# Fitting a minibinder to a charged, loop-rich site on a RES domain protein

How does a helical binder grip a surface where the nonpolar footholds sit among charges of both signs? This site, on a RES domain-containing protein from Acrocarpospora, is mostly loops, with a tryptophan and prolines to cover and carboxylates and arginines that need polar partners. Every structure and binding outcome here is computed by a prediction model, not measured.

Target: MPVPMPPPSCPNSARSDVIPAGTQLWRVHDAEFLPESFNPVQSDPHWGGGRFDSTKLCEPPYSYLYAAHDAGTALAETVMRDIPFSARGECAVPRRAIKGRALSRIELVRDVRVLNLVKPEDFTGVCAKISVIRAEADEYGLTRRWADWLRRKQTWAEGLRWQSNPSMTHLVLIFFGDRCDNGDAVRQVPGSSVPLDDPGYLPELNQALRPYGGYVHPVRKRPDA

Starting binder, 83 residues: GYALMERLADQAGQASAENVEPFVQGFIKELIIDGTDPARSIRLLRRLERTLRRHIREVDDDETEQILHKNLAWVEHMLRKLS

The two are predicted to dock like this:
Amino acid sequence: MPVPMPPPSCPNSARSDVIPAGTQLWRVHDAEFLPESFNPVQSDPHWGGGRFDSTKLCEPPYSYLYAAHDAGTALAETVMRDIPFSARGECAVPRRAIKGRALSRIELVRDVRVLNLVKPEDFTGVCAKISVIRAEADEYGLTRRWADWLRRKQTWAEGLRWQSNPSMTHLVLIFFGDRCDNGDAVRQVPGSSVPLDDPGYLPELNQALRPYGGYVHPVRKRPDA
Amino acid sequence: GYALMERLADQAGQASAENVEPFVQGFIKELIIDGTDPARSIRLLRRLERTLRRHIREVDDDETEQILHKNLAWVEHMLRKLS
């Protein structure tokens, strides 16, 4: 089902959860930036980028940081983001999706309150359909309208938390930089970074992607080698 | 509209394997914004599909091949949604 437009208002009560100080999360990030760095880049309103990215249409635009409660989910949600599943549920991941990226741990330095989009009552609470978290990237123009609307209606929300696609048991988050002390609520865990494009990491990466049908091919032999 | 989509499909058809992606991605973006005629959209998507499959058969560069498969997967996804 297509993602609907947000309604003008919702009379229901949004549901929240507090992620406590000291909680460690995983994120995939460009290795030239610190793991704690919020992304300031405004994505195209219609195509390319993540489900809840800020765009120039947001009122106001925001910086953002995606994370997950486990490493496998962080990997799958990032490196498989722009690739639709085949009819067999398989997804060939280009090597450029891992080039120059790292998996790192981050830590919350204080309690952070998020808006939940996990259980059926969470969606009722904000008048949303589950398609907001289930849609593929061709509908991200609309899911980003929902992120903007949710931020405007729920000014207390320092981020959103939802179920990973395709898993019902793994949770992902986005944190909003302007509501997370301009990024200061999040710190890297020193020494935690693993380069995704290290050939020695490829077996672990593919093991983590396998439940989601993802696979990064090993480097093929160069011509004249 | 469809005039732009046709130009992008033409450009994809003339592009090398290494250069085809921006035209496919631009096409998908324009289809999302302004693709109101399913039959025209399907015909143009099948042209892109043929272009991408030809490049996949001919390419000898592993990284380029992976990018072609990603773009083909998106073309196939859009075809499934319109069917």
């Amino acid at each position: 089902m297509p993602v609907p437009m947000p309604p003008p208002s919702c009379p229901n009560s949004a549901r929240s959860d507090v992620i406590p100080a000291g909680t460690q999360l995983w994120r995939v990030h460009d290795a030239e930036f610190l793991p704690e760095s919020f992304n300031p880049v405004q994505s195209d309103p219609h195509w390319g980028g993540g489900r809840f990215d800020s765009t120039k249409l947001c009122e106001p635009p925001y910086s953002y940081l995606y994370a997950a409660h486990d490493a496998g989910t962080a990997l799958a949600e990032t490196v498989m983001r722009d690739i639709p599943f085949s009819a067999r549920g398989e997804c060939a991941v280009p090597r450029r999706a891992i080039k120059g990226r790292a998996l790192s741990r981050i830590e919350l330095v204080r309690d952070v309150r998020v808006l939940n989009l996990v259980k059926p009552e969470d969606f009722t609470g904000v008048c949303a359909k589950i398609s907001v978290i289930r849609a593929e990237a061709d509908e991200y123009g609309l899911t980003r309208r929902w992120a903007d609307w949710l931020r405007r209606k729920q000014t207390w929300a320092e981020g959103l938390r939802w179920q990973s696609n395709p898993s019902m048991t793994h949770l992902v988050l986005i944190f909003f930089g302007d509501r997370c002390d301009n990024g200061d609520a999040v710190r890297q865990v020193p020494g935690s970074s693993v380069p995704l494009d290290d050939p020695g990491y490829l077996p672990e990466l593919n093991q983590a992607l396998r439940p989601y049908g993802g696979y990064v091919h090993p480097v093929r032999k160069r011509p004249d080698a | 509209g469809y005039a732009l989509m046709e130009r992008l499909a033409d450009q994809a058809g003339q592009a090398s394997a290494e250069n085809v992606e921006p035209f496919v991605q631009g096409f998908i973006k324009e289809l999302i914004i302004d693709g109101t005629d399913p039959a025209r959209s399907i015909r143009l998507l099948r042209r892109l599909e043929r272009t991408l499959r030809r490049h996949i058969r001919e390419v000898d560069d592993d990284e380029t091949e992976q990018i072609l498969h990603k773009n083909l997967a998106w073309v196939e996804h859009m075809l499934r949604k319109l069917s």

Binder helix 2 lies against target H46 and W47, while helix 4 runs from target R95 and R96 past P84 to D138. Each variant is compared with the parent sequence, meaning the best design so far.

## I32→M, I67→V, W74→F

This variant is predicted to bind far more loosely than the parent sequence, which stays. Binder W74 normally touches target W47, I83, P84 and D138 and hydrogen-bonds to the D82 backbone, a bond phenylalanine cannot donate. Binder I32 also covers target W47, and binder I67 meets target R96. The variant has no reliable placement, so blaming the lost indole is only an inference.

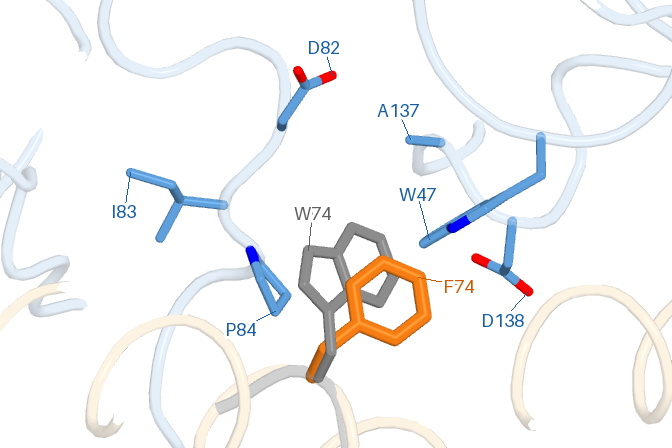
W74→F overlaid on the parent pose near target W47, D82 and P84, with the old side chain gray, the new one orange and target residues blue. Dashes in these pictures mark polar contacts in a single prediction; the description keeps to bonds found in a majority of the models.

## F23→Y, I67→N, K70→V

In this model, these mutations leave the binder better at binding, and all carry forward. Binder K70 sits against target I83, close to the like charge of R96, whereas valine is neutral and rests on target P94. Binder N67 keeps the contact with target R96 and adds a hydrogen bond. Both changes plausibly suit that arginine. Binder position 23 makes no steady contact either way, and binder D62 stops packing against target R220.

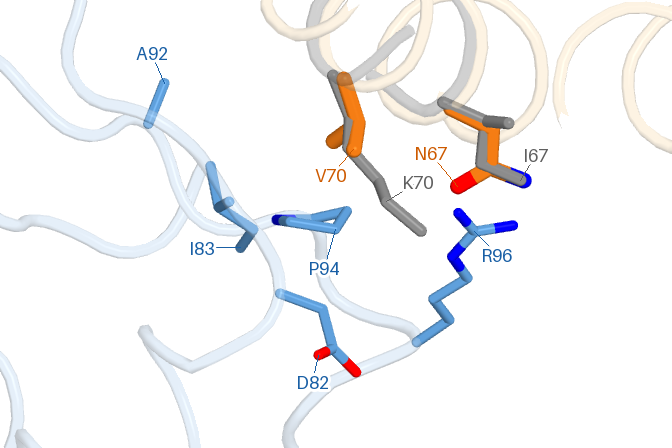
K70→V and I67→N with target I83, P94 and R96.

## E63→A, E65→L, K81→A

As a variant of the parent sequence, this is a much weaker predicted binder and is dropped. Each mutation removes a salt-bridging charge: binder E63 pairs with target K99, binder E65 with target R222, and binder K81 with target D138 and E139. Losing them together may be why no dependable complex emerges.

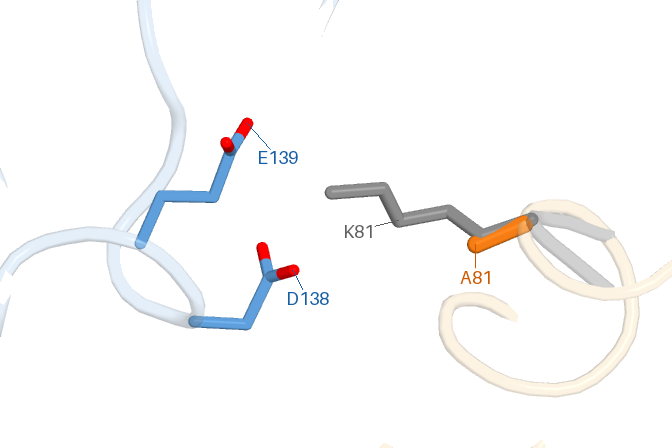
K81→A overlaid on the parent pose beside target D138 and E139.

## K29→M, I32→T, I33→V

This binder is computed to bind far more weakly than the parent sequence, which is retained. Binder M29 touches target H46 and W47 but gives up lysine's salt bridge to D44. The smaller binder T32 keeps target D138 and loses W47, while binder V33 still reaches target H46. The missing charge pair and thinner tryptophan cover are the likely costs.

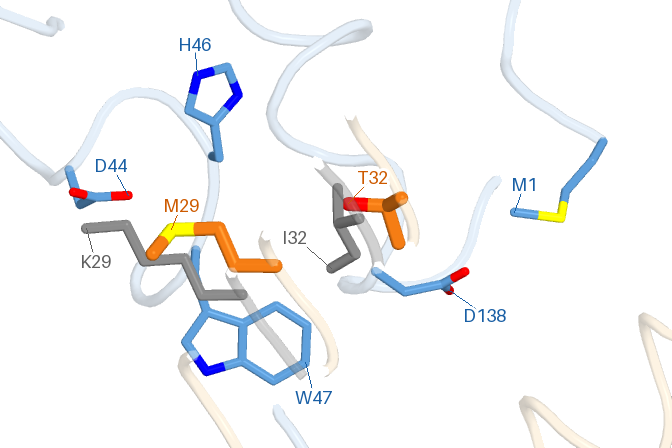
K29→M and I32→T with target D44, H46, W47 and D138.

## D62→E, E63→K, E65→I

Versus the parent sequence, this variant is expected to be much the weaker binder and is set aside. Binder D62, E63 and E65 pair with target R95, K99 and R222, respectively. The new arrangement is uncertain, but reversing one charge and deleting another probably suits this basic patch poorly.

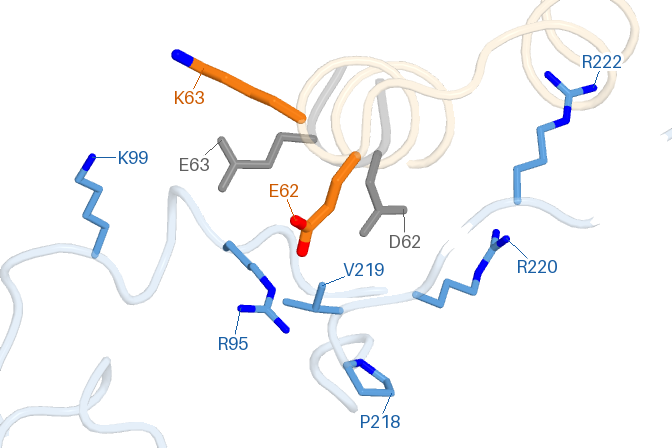
D62→E and E63→K with target R95, K99 and R222.

## D61→E, E65→Y, W74→M

Against the target, this variant is predicted to perform far worse, so the parent sequence stands. Binder D61 only grazes target R222, whereas binder E65 forms a salt bridge with it. Methionine lacks both the broad ring of binder W74 and its donor for the target D82 backbone. With no trustworthy pose, any of these changes could be responsible.

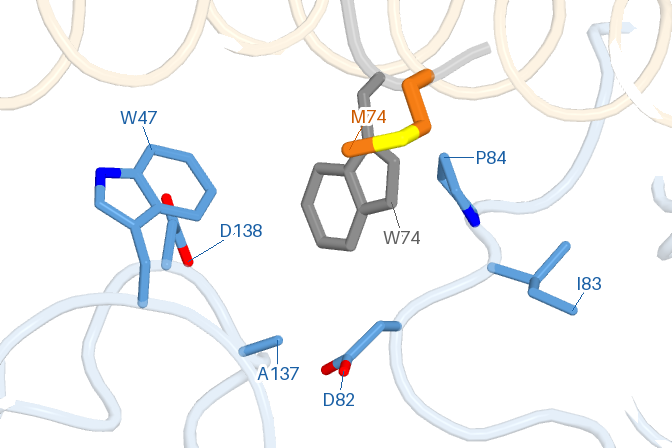
W74→M with target W47, D82, P84 and D138.

## D62→L, V70→A, A73→L

Predicted binding is far looser for this variant, and it is not kept. In the parent sequence, binder D62 pairs with target R95, and binder V70 and A73 rest on target P94 and P84. The new contacts are unresolved, but beyond the lost charge, alanine may underfill one proline contact while leucine crowds the other.

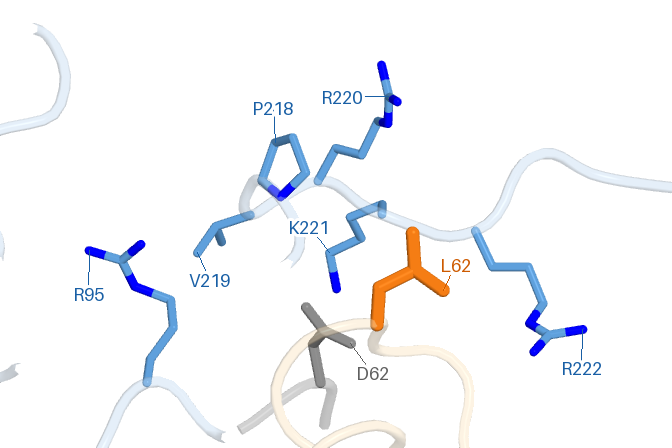
D62→L with target R95, R220 and R222.

## T64→V, H77→Y, M78→F

In this model, the binder comes out better at binding and becomes the parent sequence. Binder Y77 keeps histidine's hydrogen bond to target D138 and contact with E136, while trading packing on P84 for D138. Binder F78 lies against target D138 as methionine does, and binder position 64 stays off the interface.

The aromatic rings may fit this acidic loop more snugly. The gain comes even though binder Q25 loses its packing on target W47, and binder K81 its salt bridge to target E139.

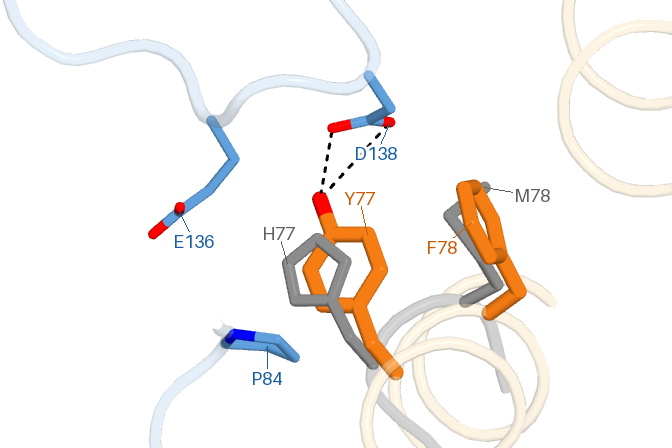
H77→Y and M78→F with target P84, E136 and D138.

## I32→K, N67→Q

This pair makes a much weaker predicted binder than the parent sequence and is discarded. Lysine puts a charge where binder I32 covers target W47 and D138, and glutamine lengthens the side chain that hydrogen-bonds to target R96. A new salt bridge to target D138 looks possible on paper, but no reliable pose supports it.

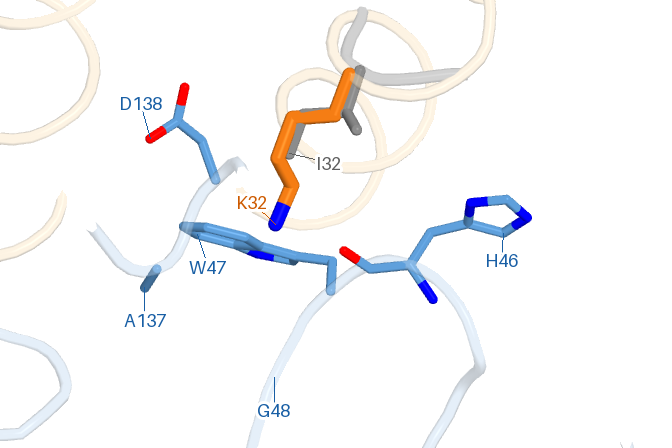
I32→K overlaid on the parent pose near target W47 and D138.

## E21→K, A73→S, Y77→F

This binder is modelled as binding far more weakly, leaving the parent sequence unchanged. Binder E21 pairs with target R96, which lysine would presumably repel. Serine adds polarity against target P84, and phenylalanine lacks the hydroxyl for bonding to target D138. No clear placement emerges to help separate these effects.

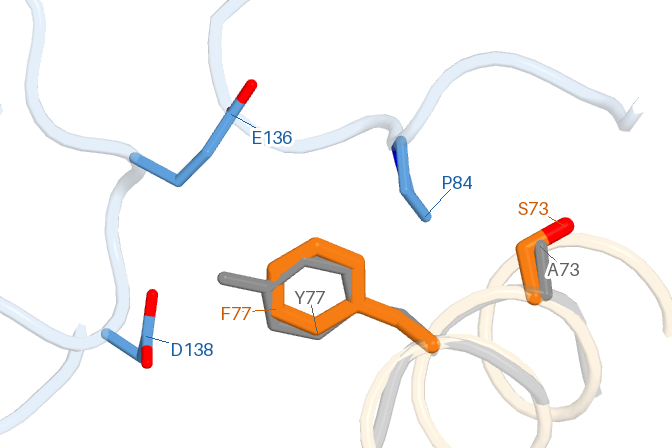
Y77→F and A73→S overlaid on the parent pose near target P84, E136 and D138.

## E21→D, D60→A

Versus the parent sequence, this variant is predicted to be the stronger binder, and both mutations carry forward. Binder D21 keeps the salt bridge to target R96 on a shorter side chain, and binder loop position 60 has no steady contact before or after.

Elsewhere, binder E63 gains packing and a salt bridge with target R95, and binder R80 gains a hydrogen bond to target S86. Binder Q66 and W74 lose packing on target H217 and D82, respectively. A small resettling of helix 4 may explain the benefit.

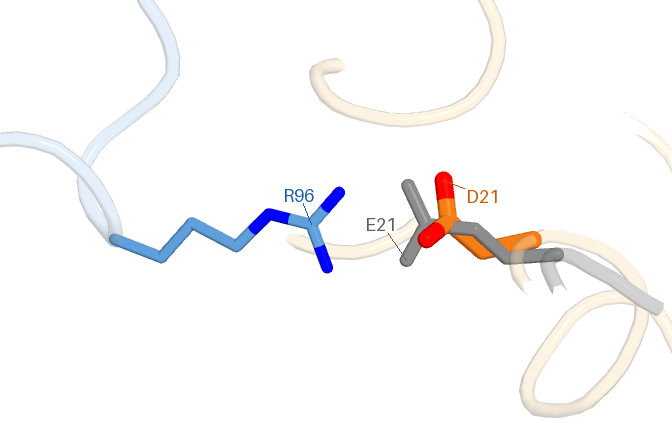
E21→D with target R96.

## E63→L, V70→A, Y77→F

Against the target, this variant performs far worse in the prediction and is dropped. Binder L63 still touches target R95 but loses the salt bridges to R95 and K99. Binder A70 only brushes target P94. Binder F77 lies against target P84, E136 and D138 without tyrosine's hydrogen bond, and binder R80 releases target S86. Gains elsewhere, including a salt bridge from binder D62 to target R220, apparently cannot compensate.

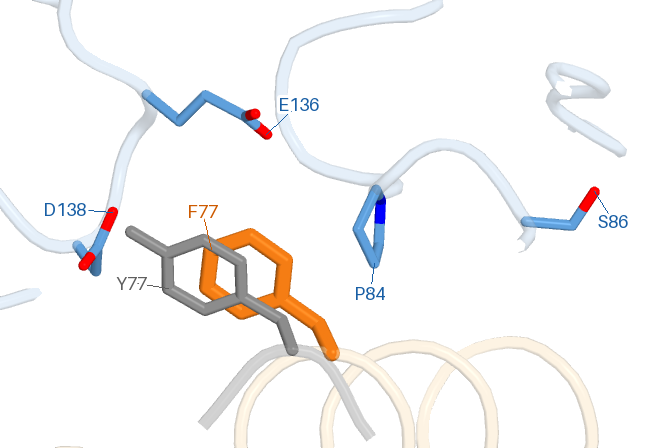
Y77→F with target P84, E136 and D138.

## I28→A, D61→Q, Y77→I

Expect far looser binding from this variant, so the parent sequence stays. Alanine shortens the side chain resting on target W47, and isoleucine cannot reproduce the hydrogen bond from binder Y77 to target D138. Binder D61 has no steady contact, making it a less likely cause, although the variant's pose is uncertain.

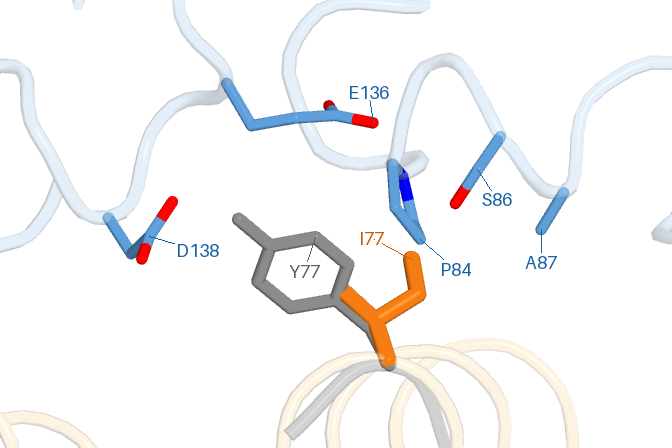
Y77→I overlaid on the parent pose near target P84, E136 and D138.

## K29→R, A73→T, F78→K

In this model, these mutations leave the binder much worse at binding, and none is kept. Arginine could in principle preserve the salt bridge to target D44. Threonine, though, brings a branched, polar group to target P84, and lysine replaces the ring lying against target D138. Without a credible complex, the cause stays open.

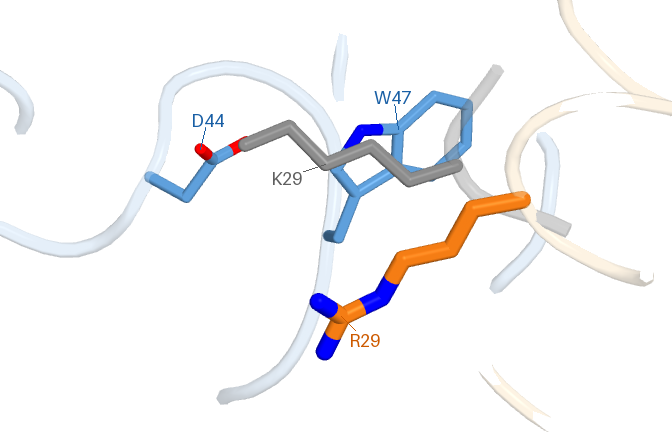
K29→R with target D44 and W47.

## I32→H, N67→W

As a variant of the parent sequence, this is a far weaker computed binder and goes no further. Histidine puts a polar ring where binder I32 meets target W47, and tryptophan replaces the small amide bonded to target R96. Poor fit at either spot is plausible, but the new contacts cannot be assigned.

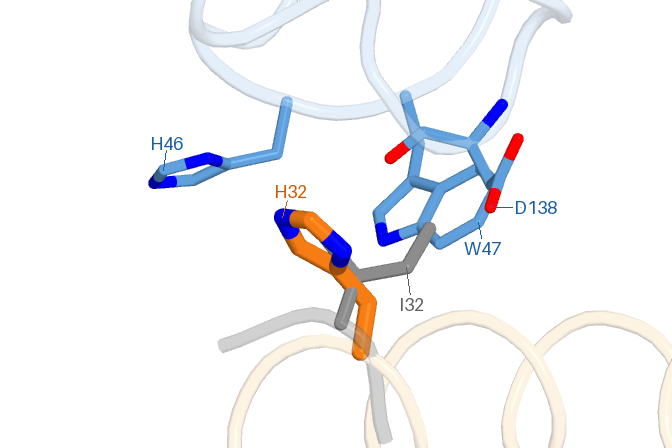
I32→H with target H46, W47 and D138.

## K29→M, D61→S, R80→W

This binder is predicted to bind much more weakly than the parent sequence, which remains. Methionine removes the charge that pairs with target D44, and tryptophan replaces the arginine bonded to target S86. Binder D61 has no steady partner to lose. The pose is unreliable, but the lost polar contacts are reasonable suspects.

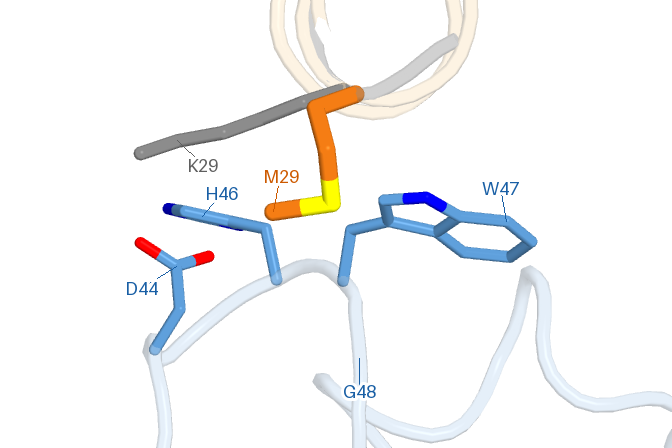
K29→M overlaid on the parent pose near target D44, H46 and W47.

## D21→K, V70→P, F78→W

Versus the parent sequence, this variant is modelled as by far the weaker binder and is not adopted. Lysine reverses the charge facing target R96, proline probably distorts helix 4 where it meets target P94, and tryptophan adds bulk at target D138. The model finds no convincing placement.

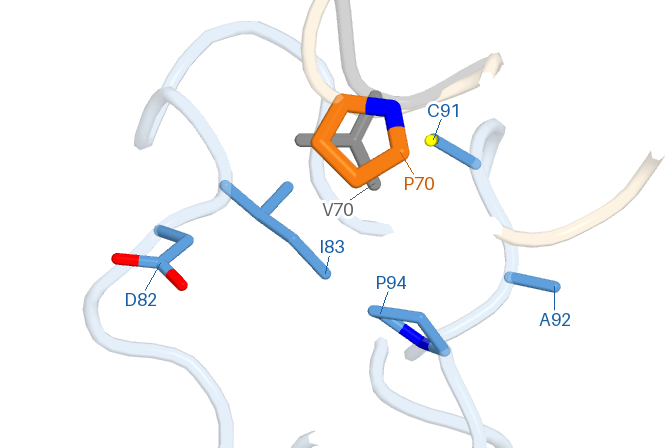
V70→P overlaid on the parent pose near target I83 and P94.

## What this target wants from a binder

The best design is the E21→D, D60→A variant, which also carries F23→Y, T64→V, I67→N, K70→V, H77→Y and M78→F. It is predicted to bind far better than the start, with a confidently modelled interface.

Final binder: GYALMERLADQAGQASAENVDPYVQGFIKELIIDGTDPARSIRLLRRLERTLRRHIREVADDEVEQNLHVNLAWVEYFLRKLS

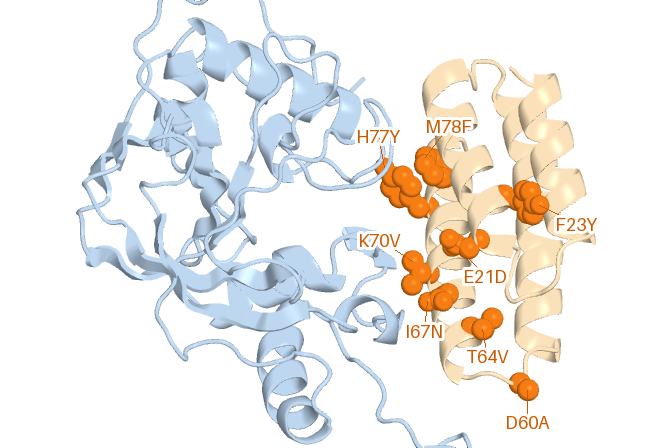
The final complex, with the target pale blue, the binder pale orange and side chains that differ from the start as orange spheres.

The predictions favor a nonpolar core: binder I28, I32 and W74 around target W47, with the binder's indole also bonded to the target D82 backbone. Compact binder V70 and A73 suit target P94 and P84. At target D138, they favor binder Y77, a ring that can hydrogen-bond, alongside binder F78.

Around that core, they favor complementary polar groups. Binder D21 and N67 engage target R96, binder E63 pairs with target R95 and K99, and binder K29 and K81 meet target D44 and D138, respectively.

They disfavor positive charge near target R96, stripping the acidic cluster at binder positions 62, 63 and 65, replacing binder I32 or W74, and losing the hydrogen bond at binder position 77. Every variant combines mutations, so these preferences for individual positions remain inferences.